# Side-chain chemistry at an integrase surface

A binder for a site-specific integrase from Bacillota must cover a surface that mixes hydrocarbon side chains, charged groups and exposed loop backbone. The chemical problem is to displace water without stranding polar atoms, while keeping the binder's own fold intact. All structures and outcomes here come from prediction, and real binding may differ.

The target, possibly a single domain of the enzyme, is: MGHDPDMFRASCLAAFGTLRRSEVCALTAEDVTGCFVRIHKGMVDAGNSEWIIKPIPKNKSSNRIVEYPQCVIDALPPAGRLVNLNPDQVTRRHERDLKALKIEQFRFHDLRHYTASIMHALRIPDQYIMSRGGWASDKTLKKIYRGRSAAMKTGL

The starting design, a three-helix minibinder, is: MSEEARRRLRKAFREFKEAFREYKRLKRNAKSKEEKKKARKAARKALRRFLRFLQILFKADGGHDPISEEAMDEIEEEFLRLEEEFEEEEQ

Folding the sequences together gives this model.
Amino acid sequence: MGHDPDMFRASCLAAFGTLRRSEVCALTAEDVTGCFVRIHKGMVDAGNSEWIIKPIPKNKSSNRIVEYPQCVIDALPPAGRLVNLNPDQVTRRHERDLKALKIEQFRFHDLRHYTASIMHALRIPDQYIMSRGGWASDKTLKKIYRGRSAAMKTGL
Amino acid sequence: MSEEARRRLRKAFREFKEAFREYKRLKRNAKSKEEKKKARKAARKALRRFLRFLQILFKADGGHDPISEEAMDEIEEEFLRLEEEFEEEEQ
């Protein structure tokens, strides 16, 4: 587990940048400039058990730039894909890891929800949180703040 | 991983959840400036507990510690800098 750099990187990217699972899996080193990471792609199920990279249109709230702490950037590979897993692998490994560690189950997606809730708790404005996390409406974000993670378990 | 490490991780997650609930209770009831300040301190405690949980989680399988204590301080400072920046704009 400590020798699973892909899950470590996926978790850091999702938790500290409020990224969706599909966004994490689509990132490459070309998307990283200094401490900034460009979120403009998602890895999606194309059917027939194939995964493809789909661009996010620039007019969508999901198309964004996220600033990361230097320590997270330093943990990323210098070339190629940042996380060599597809979204299903991320979910399965996350659930397996929690079970093996006997931690109360939470979804991989909940990492970004916890971060959004904490930013809200620190009184960081909703507009900033929405911009960082790629949420188009504050209605979803307000549900996250109220602790309705079960209502969000299938939200992607 | 050892049973000791698993117990530490479960405790860390529980402590995070407790700190987060405490923040929510304090925020819901905060009316005075002093009570609002206390609620913000509770939010910072919740942040610290969340980061501690993640640090332990990431090394729980006997791996390297990819997020050092110094790195955790950096991450916490970044969130606190954001809080300070926006508080000044609101005042």
């Amino acid at each position: 587990m400590g020798h699973d750099p892909d899950m470590f990187r996926a978790s850091c990217l999702a938790a500290f940048g409020t990224l969706r699972r599909s966004e994490v899996c689509a990132l490459t080193a070309e998307d990283v400039t200094g401490c900034f990471v460009r979120i403009h792609k998602g890895m999606v199920d194309a059917g027939n058990s194939e995964w493809i990279i789909k661009p996010i249109p620039k007019n969508k709230s999901s198309n964004r730039i996220v600033e990361y702490p230097q320590c997270v950037i330093d943990a990323l590979p210098p070339a190629g894909r940042l996380v060599n897993l597809n979204p299903d692998q991320v979910t399965r490994r996350h659930e397996r890891d929690l079970k093996a560690l006997k931690i109360e189950q939470f979804r991989f997606h909940d990492l970004r929800h916890y971060t959004a809730s904490i930013m809200h708790a620190l009184r960081i404005p909703d507009q900033y949180i929405m911009s960082r996390g790629g949420w188009a409406s504050d209605k979803t974000l307000k549900k996250i703040y109220r602790g309705r993670s079960a209502a969000m378990k299938t939200g992607l | 991983m050892s049973e000791e490490a698993r117990r530490r991780l479960r405790k860390a997650f529980r402590e995070f959840k407790e700190a987060f609930r405490e923040y929510k209770r304090l925020k819901r009831n905060a009316k005075s400036k002093e009570e609002k300040k206390k609620a913000r301190k509770a939010a910072r405690k919740a942040l610290r507990r969340f980061l501690r949980f993640l640090q332990i989680l990431f090394k729980a399988d006997g791996g390297h510690d990819p997020i050092s204590e110094e790195a955790m301080d950096e991450i916490e400072e970044e969130f606190l800098r954001l809080e300070e920046e926006f508080e000044e704009e609101e005042q």

Each trial edits the parent, meaning the best design so far. At the outset, the parent has no reliably predicted position on the target.

## Helix 3 and the preceding loop

In trial 1, Phe86Ala in binder helix 3 is predicted to be damaging. The edit reduces an aromatic side chain to a methyl group, but neither design docks convincingly, so no particular contact explains the difference.

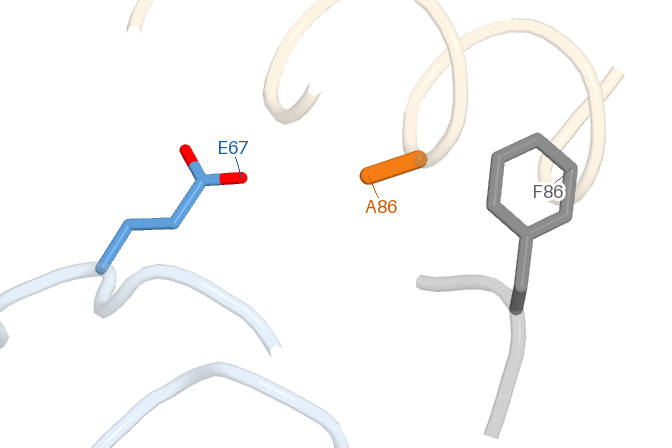
Phe86Ala near target Glu67, with the old binder laid onto the new pose, the old side chain in gray, the new one in orange and the target in blue. These views use one predicted model apiece and draw its polar contacts as dashes; the text counts only contacts that most of the models share.

Trial 2 introduces Gly62Ala in the loop after helix 2, and the modelled interface improves greatly. The binder now adopts a defined pose, with Ala62 against target Phe8. The methyl group supplies a small nonpolar contact and probably also restricts a loop that glycine leaves flexible. Ala62 is carried forward.

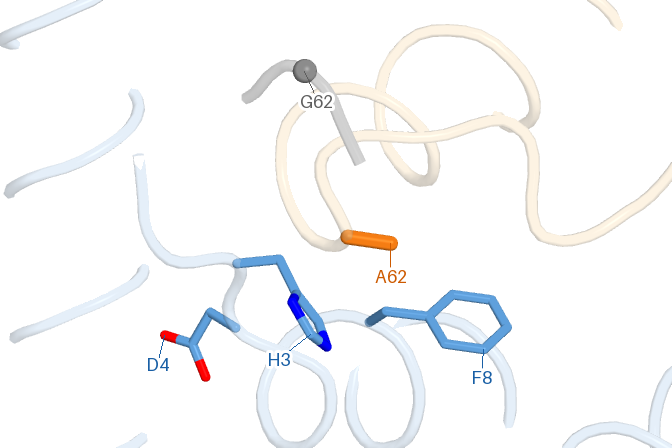
Gly62Ala with target His3, Asp4 and Phe8, the old binder laid onto the new pose.

Phe79Glu, in trial 3, is predicted to be strongly deleterious. The parent's ring extends from helix 3 to target Thr115, Met119 and Leu122, whereas the variant has no dependable pose. Burying a carboxylate on this largely nonpolar patch would cost hydration with little compensation.

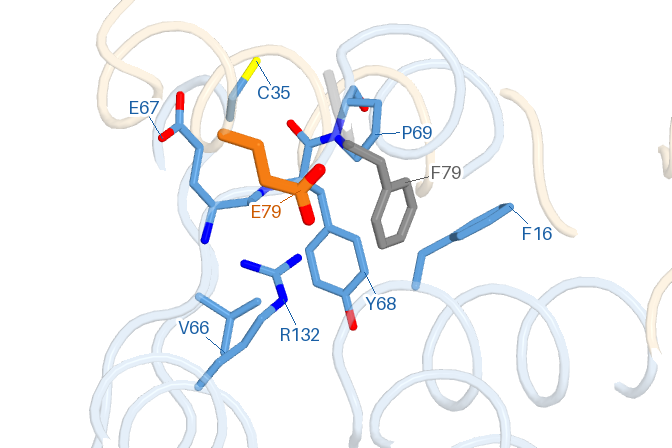
Phe79Glu laid onto the parent's pose, with target residues including Phe16, Tyr68 and Pro69.

Trial 4 tests Phe86Glu, which is far inferior by the score. In the docked parent, Phe86 rests against target Ile124, Pro125 and Tyr128. Glutamate offers these residues a charge in place of a broad hydrophobic face, a likely reason the placement becomes uncertain.

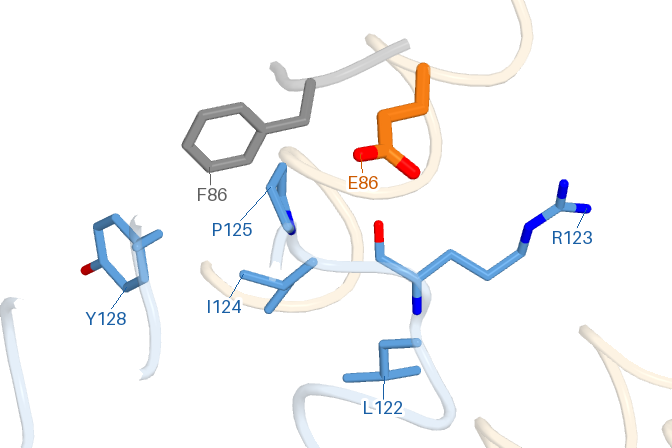
Phe86Glu laid onto the parent's pose, with target residues including Ile124, Pro125 and Tyr128.

With Glu83Arg in trial 5, the modelled interface deteriorates sharply. Glu83, on helix 3, touches target Leu122, and the arginine variant yields no clear binding mode. Target Arg123 lies nearby, so the charge reversal may introduce repulsion.

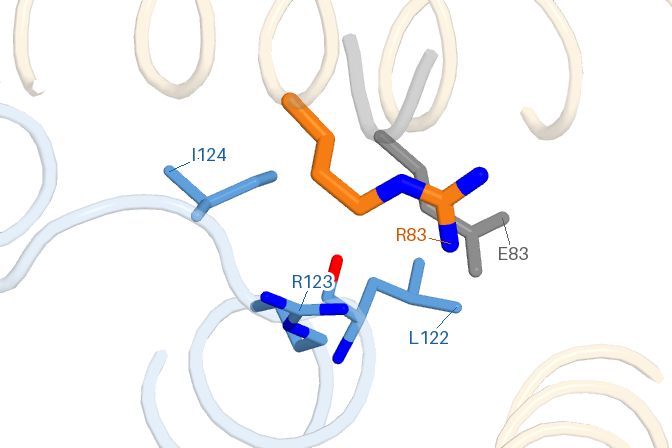
Glu83Arg with target Leu122, Arg123 and Ile124.

## Contacts across the helical bundle

In trial 6, Leu51Asp in helix 2 is predicted to be very harmful. Leu51 meets the ring of target Phe16, and the defined pose disappears with the edit. Short, charged aspartate is a poor partner for an aromatic face and also favors helix less than leucine does.

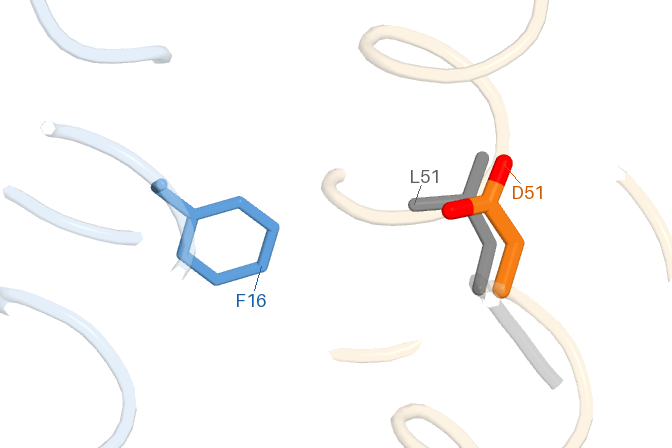
Leu51Asp beside target Phe16.

Phe86Val, in trial 7, is predicted to be highly damaging. The packing of Phe86 on target Ile124, Pro125 and Tyr128 again gives way to an unresolved placement. Valine is nonpolar, so hydrophobicity alone appears insufficient. Taken with the alanine and glutamate variants, this suggests a need for the ring's reach and area.

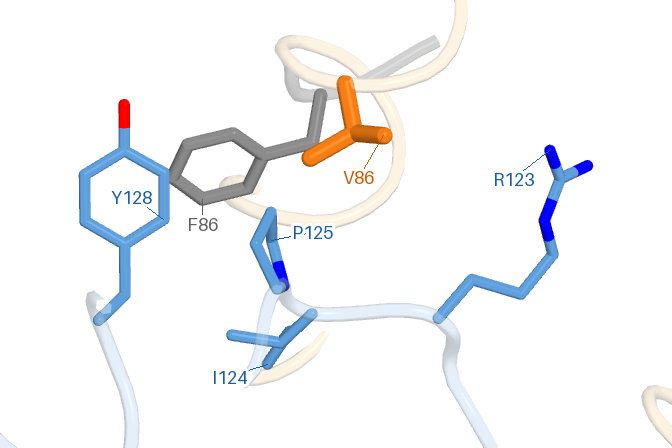
Phe86Val with target Arg123, Ile124, Pro125 and Tyr128.

Trial 8 places Leu9Gln in helix 1 and is superior by the score. Leu9 contacts target Leu101 and Ile103, but Gln9 keeps no consistent partner. Binder Arg6 also leaves Leu101, and binder Arg10 loses both its hydrogen bond to the Leu101 backbone and its contact with Ile103. Meanwhile, binder Ala60 gains packing on Leu101. Loosening helix 1 may let helix 2 seat better, although the contacts alone do not account for the gain. Gln9 joins the parent.

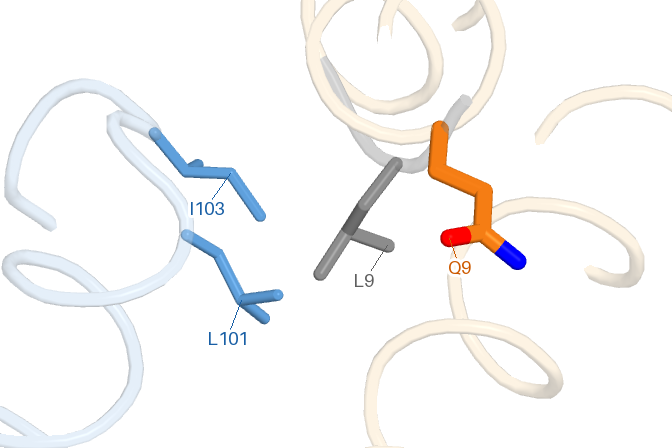
Leu9Gln with target Leu101 and Ile103.

Trial 9 combines the binder edits Phe16Leu and Phe58Asp, and the pair is predicted to be severely deleterious. In the parent, binder Phe16 on helix 1 covers target Tyr114 and Ile118, while Phe58 on helix 2 lies among target Phe8, Ser11, Cys12 and Phe16. The variant cannot be placed reliably. Either the smaller side chain or the charge in a mostly nonpolar pocket could be responsible, and the trial does not separate them.

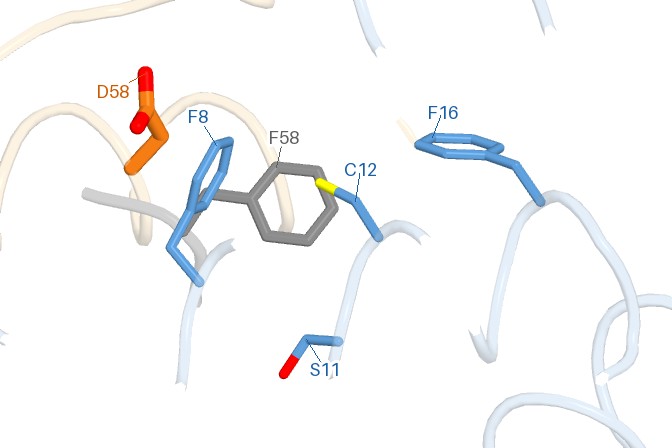
Phe58Asp with target Phe8, Ser11, Cys12 and Phe16.

The modelled interface deteriorates markedly with Phe50Leu in trial 10. From helix 2, Phe50 spans target Tyr114, Thr115 and Ile118, and the leucine variant lacks a settled pose. Leucine remains hydrophobic but presumably cannot fill the same flat space along the target helix.

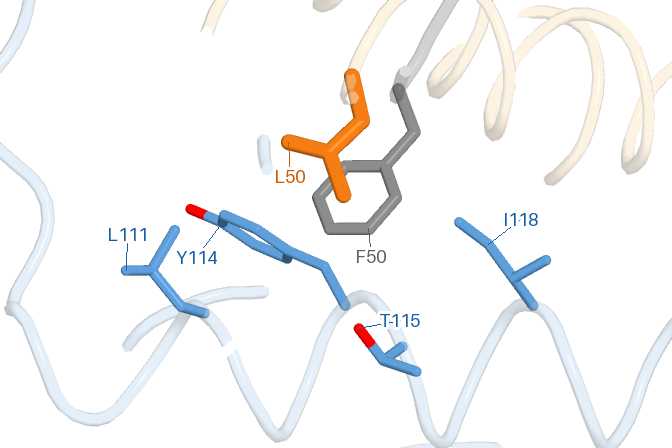
Phe50Leu with target Leu111, Tyr114, Thr115 and Ile118.

In trial 11, Leu80Ala in helix 3 is far inferior by the score. Leu80 only grazes target Leu122, yet shortening it leaves the docking uncertain. So marginal a contact hardly explains the effect, and leucine may instead support the binder's own packing.

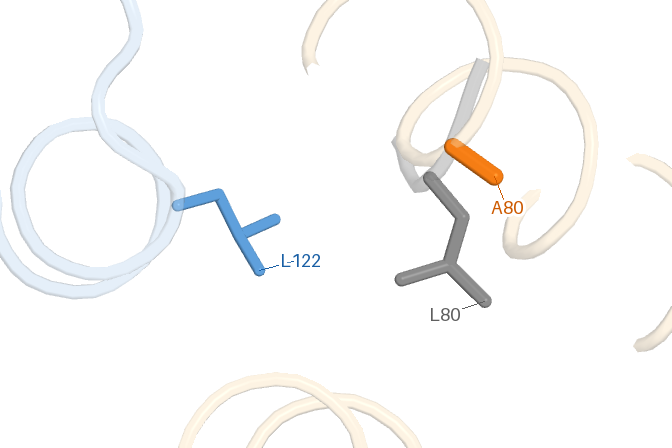
Leu80Ala near target Leu122.

Leu57Thr, in trial 12, is predicted to be very harmful. Leu57, on helix 2, makes only glancing contact with target Ser11 and Leu101, but the variant has no trustworthy pose. The cause may be indirect, since threonine branches close to the backbone, which disfavors helix, and brings a hydroxyl into leucine-rich surroundings.

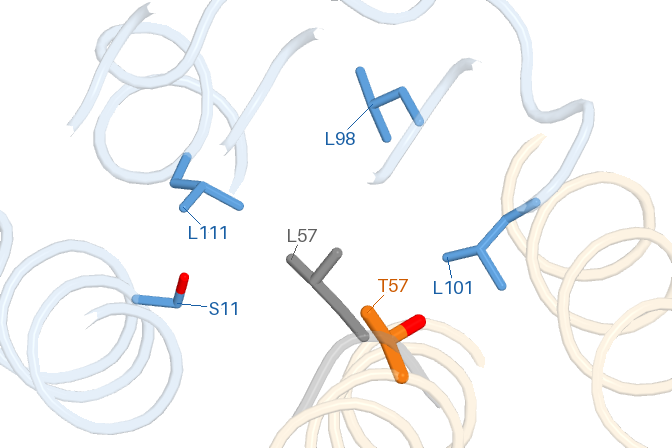
Leu57Thr with target Ser11, Leu98, Leu101 and Leu111.

Trial 13 tests Phe50Asn, which is predicted to be strongly damaging. A small polar amide replaces the ring that covers target Tyr114, Thr115 and Ile118, and no stable placement emerges. Together, the asparagine and leucine results point to a preference for aromatic bulk.

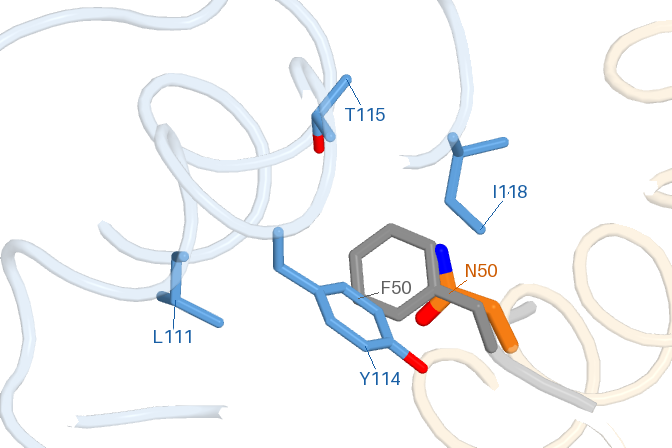
Phe50Asn with target Leu111, Tyr114, Thr115 and Ile118.

## The loop and the helix faces

Trial 14 pairs Gly63Ala with Phe79Tyr, and the combination is predicted to be beneficial. In the loop, Gly63 merely brushes target Gly2 and His3, whereas Ala63 forms a backbone-to-backbone hydrogen bond with Gly2. Tyr79 keeps the ring's contacts with target Met119 and Leu122 but loses Thr115. Elsewhere, binder Leu57 gains target Leu111, binder Ala60 gains target Asp97, and binder Glu78 leaves target Pro69.

A stiffer loop could favor the hydrogen bond, and tyrosine preserves the aromatic face that glutamate lacks at position 79. Neither edit can be credited alone, and both are carried forward.

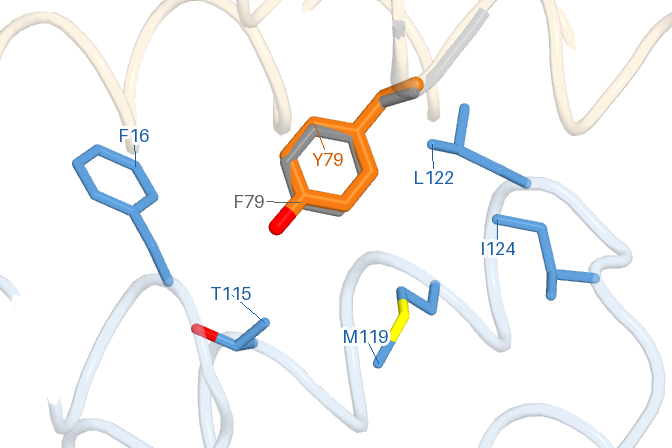
Phe79Tyr with target Phe16, Thr115, Met119, Leu122 and Ile124.

The reversion Gln9Leu, in trial 15, is far inferior by the score. Gln9 touches target Leu101 in the current parent, and leucine reaches both Leu101 and Ile103, with binder Met1 and Arg6 also engaging Leu101. However, binder Phe16 loses target Ile118, Phe50 loses target Thr115, and Ile56 loses target Leu101. In agreement with trial 8, tighter packing at the start of helix 1 seems to come at the expense of better contacts elsewhere.

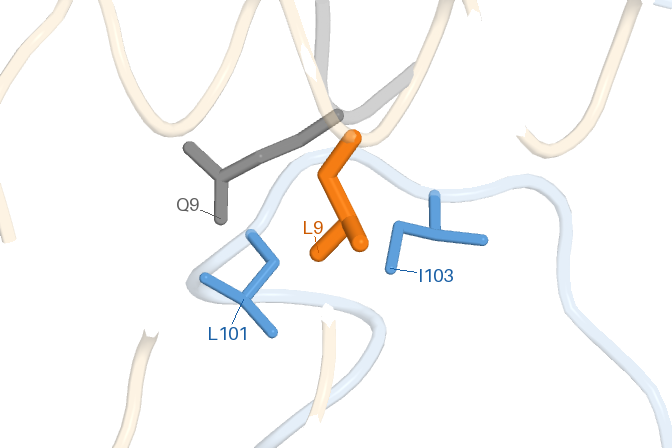
Gln9Leu with target Leu101 and Ile103.

In trial 16, Leu47Thr in helix 2 is predicted to be strongly deleterious. Leu47 lies against target Ile118, and threonine retains that contact while adding Leu122. Farther along the binder, Leu51 separates from target Phe16, Ile56 from target Leu101, and Asp61 from target Asp4. The shorter, branched residue may shift helix 2, so that a local gain weakens packing along its length.

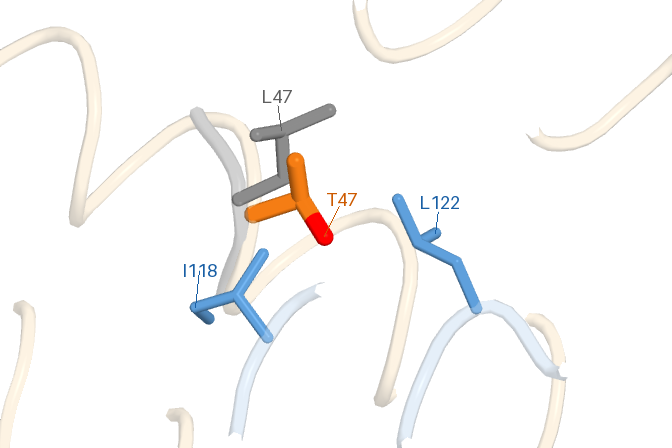
Leu47Thr with target Ile118 and Leu122.

## The assembled interface

The best design is that of trial 14, carrying Leu9Gln, Gly62Ala, Gly63Ala and Phe79Tyr. It is far superior to the start by the score, and its interface is confidently predicted.

Its sequence is: MSEEARRRQRKAFREFKEAFREYKRLKRNAKSKEEKKKARKAARKALRRFLRFLQILFKADAAHDPISEEAMDEIEEEYLRLEEEFEEEEQ

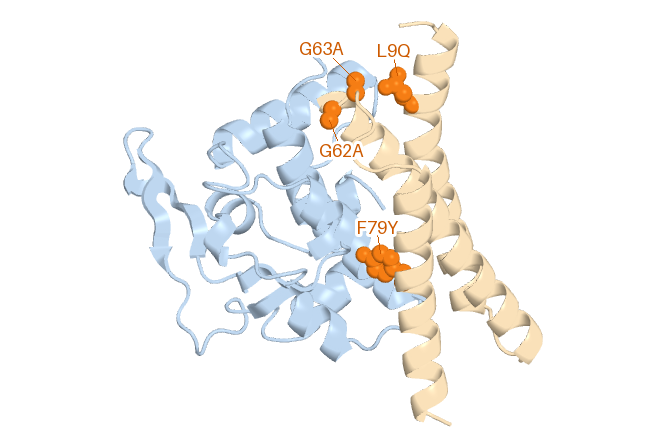
The final complex, with the target in pale blue, the binder in pale orange and the side chains that differ from the start as orange spheres.

The predictions favor a broad hydrophobic face built on aromatic side chains. Binder Phe50 covers target Tyr114, Thr115 and Ile118, Phe86 covers target Ile124, Pro125 and Tyr128, and tyrosine or phenylalanine at position 79 meets target Met119 and Leu122. Binder Phe16 and Phe58 add further rings, though they are tested only together. Leucine is preferred over the alternatives tried at binder positions 47, 51, 57 and 80, even where direct contact is light.

Around this face, the predictions favor glutamine over leucine at binder position 9 and glutamate over arginine at 83. Alanine suits loop position 62 and, alongside Tyr79, position 63, with both alanines hydrogen bonding through the backbone to target Gly2 in the final model. That model also has untested salt bridges from binder Lys17, Asp61 and Glu87 to target Glu104, Arg96 and Arg123, respectively.

The changes to avoid, by these predictions, are charges on the nonpolar patches, smaller replacements for the rings, threonine in place of the helix 2 leucines, and local packing gains that cost contacts across the rest of the interface.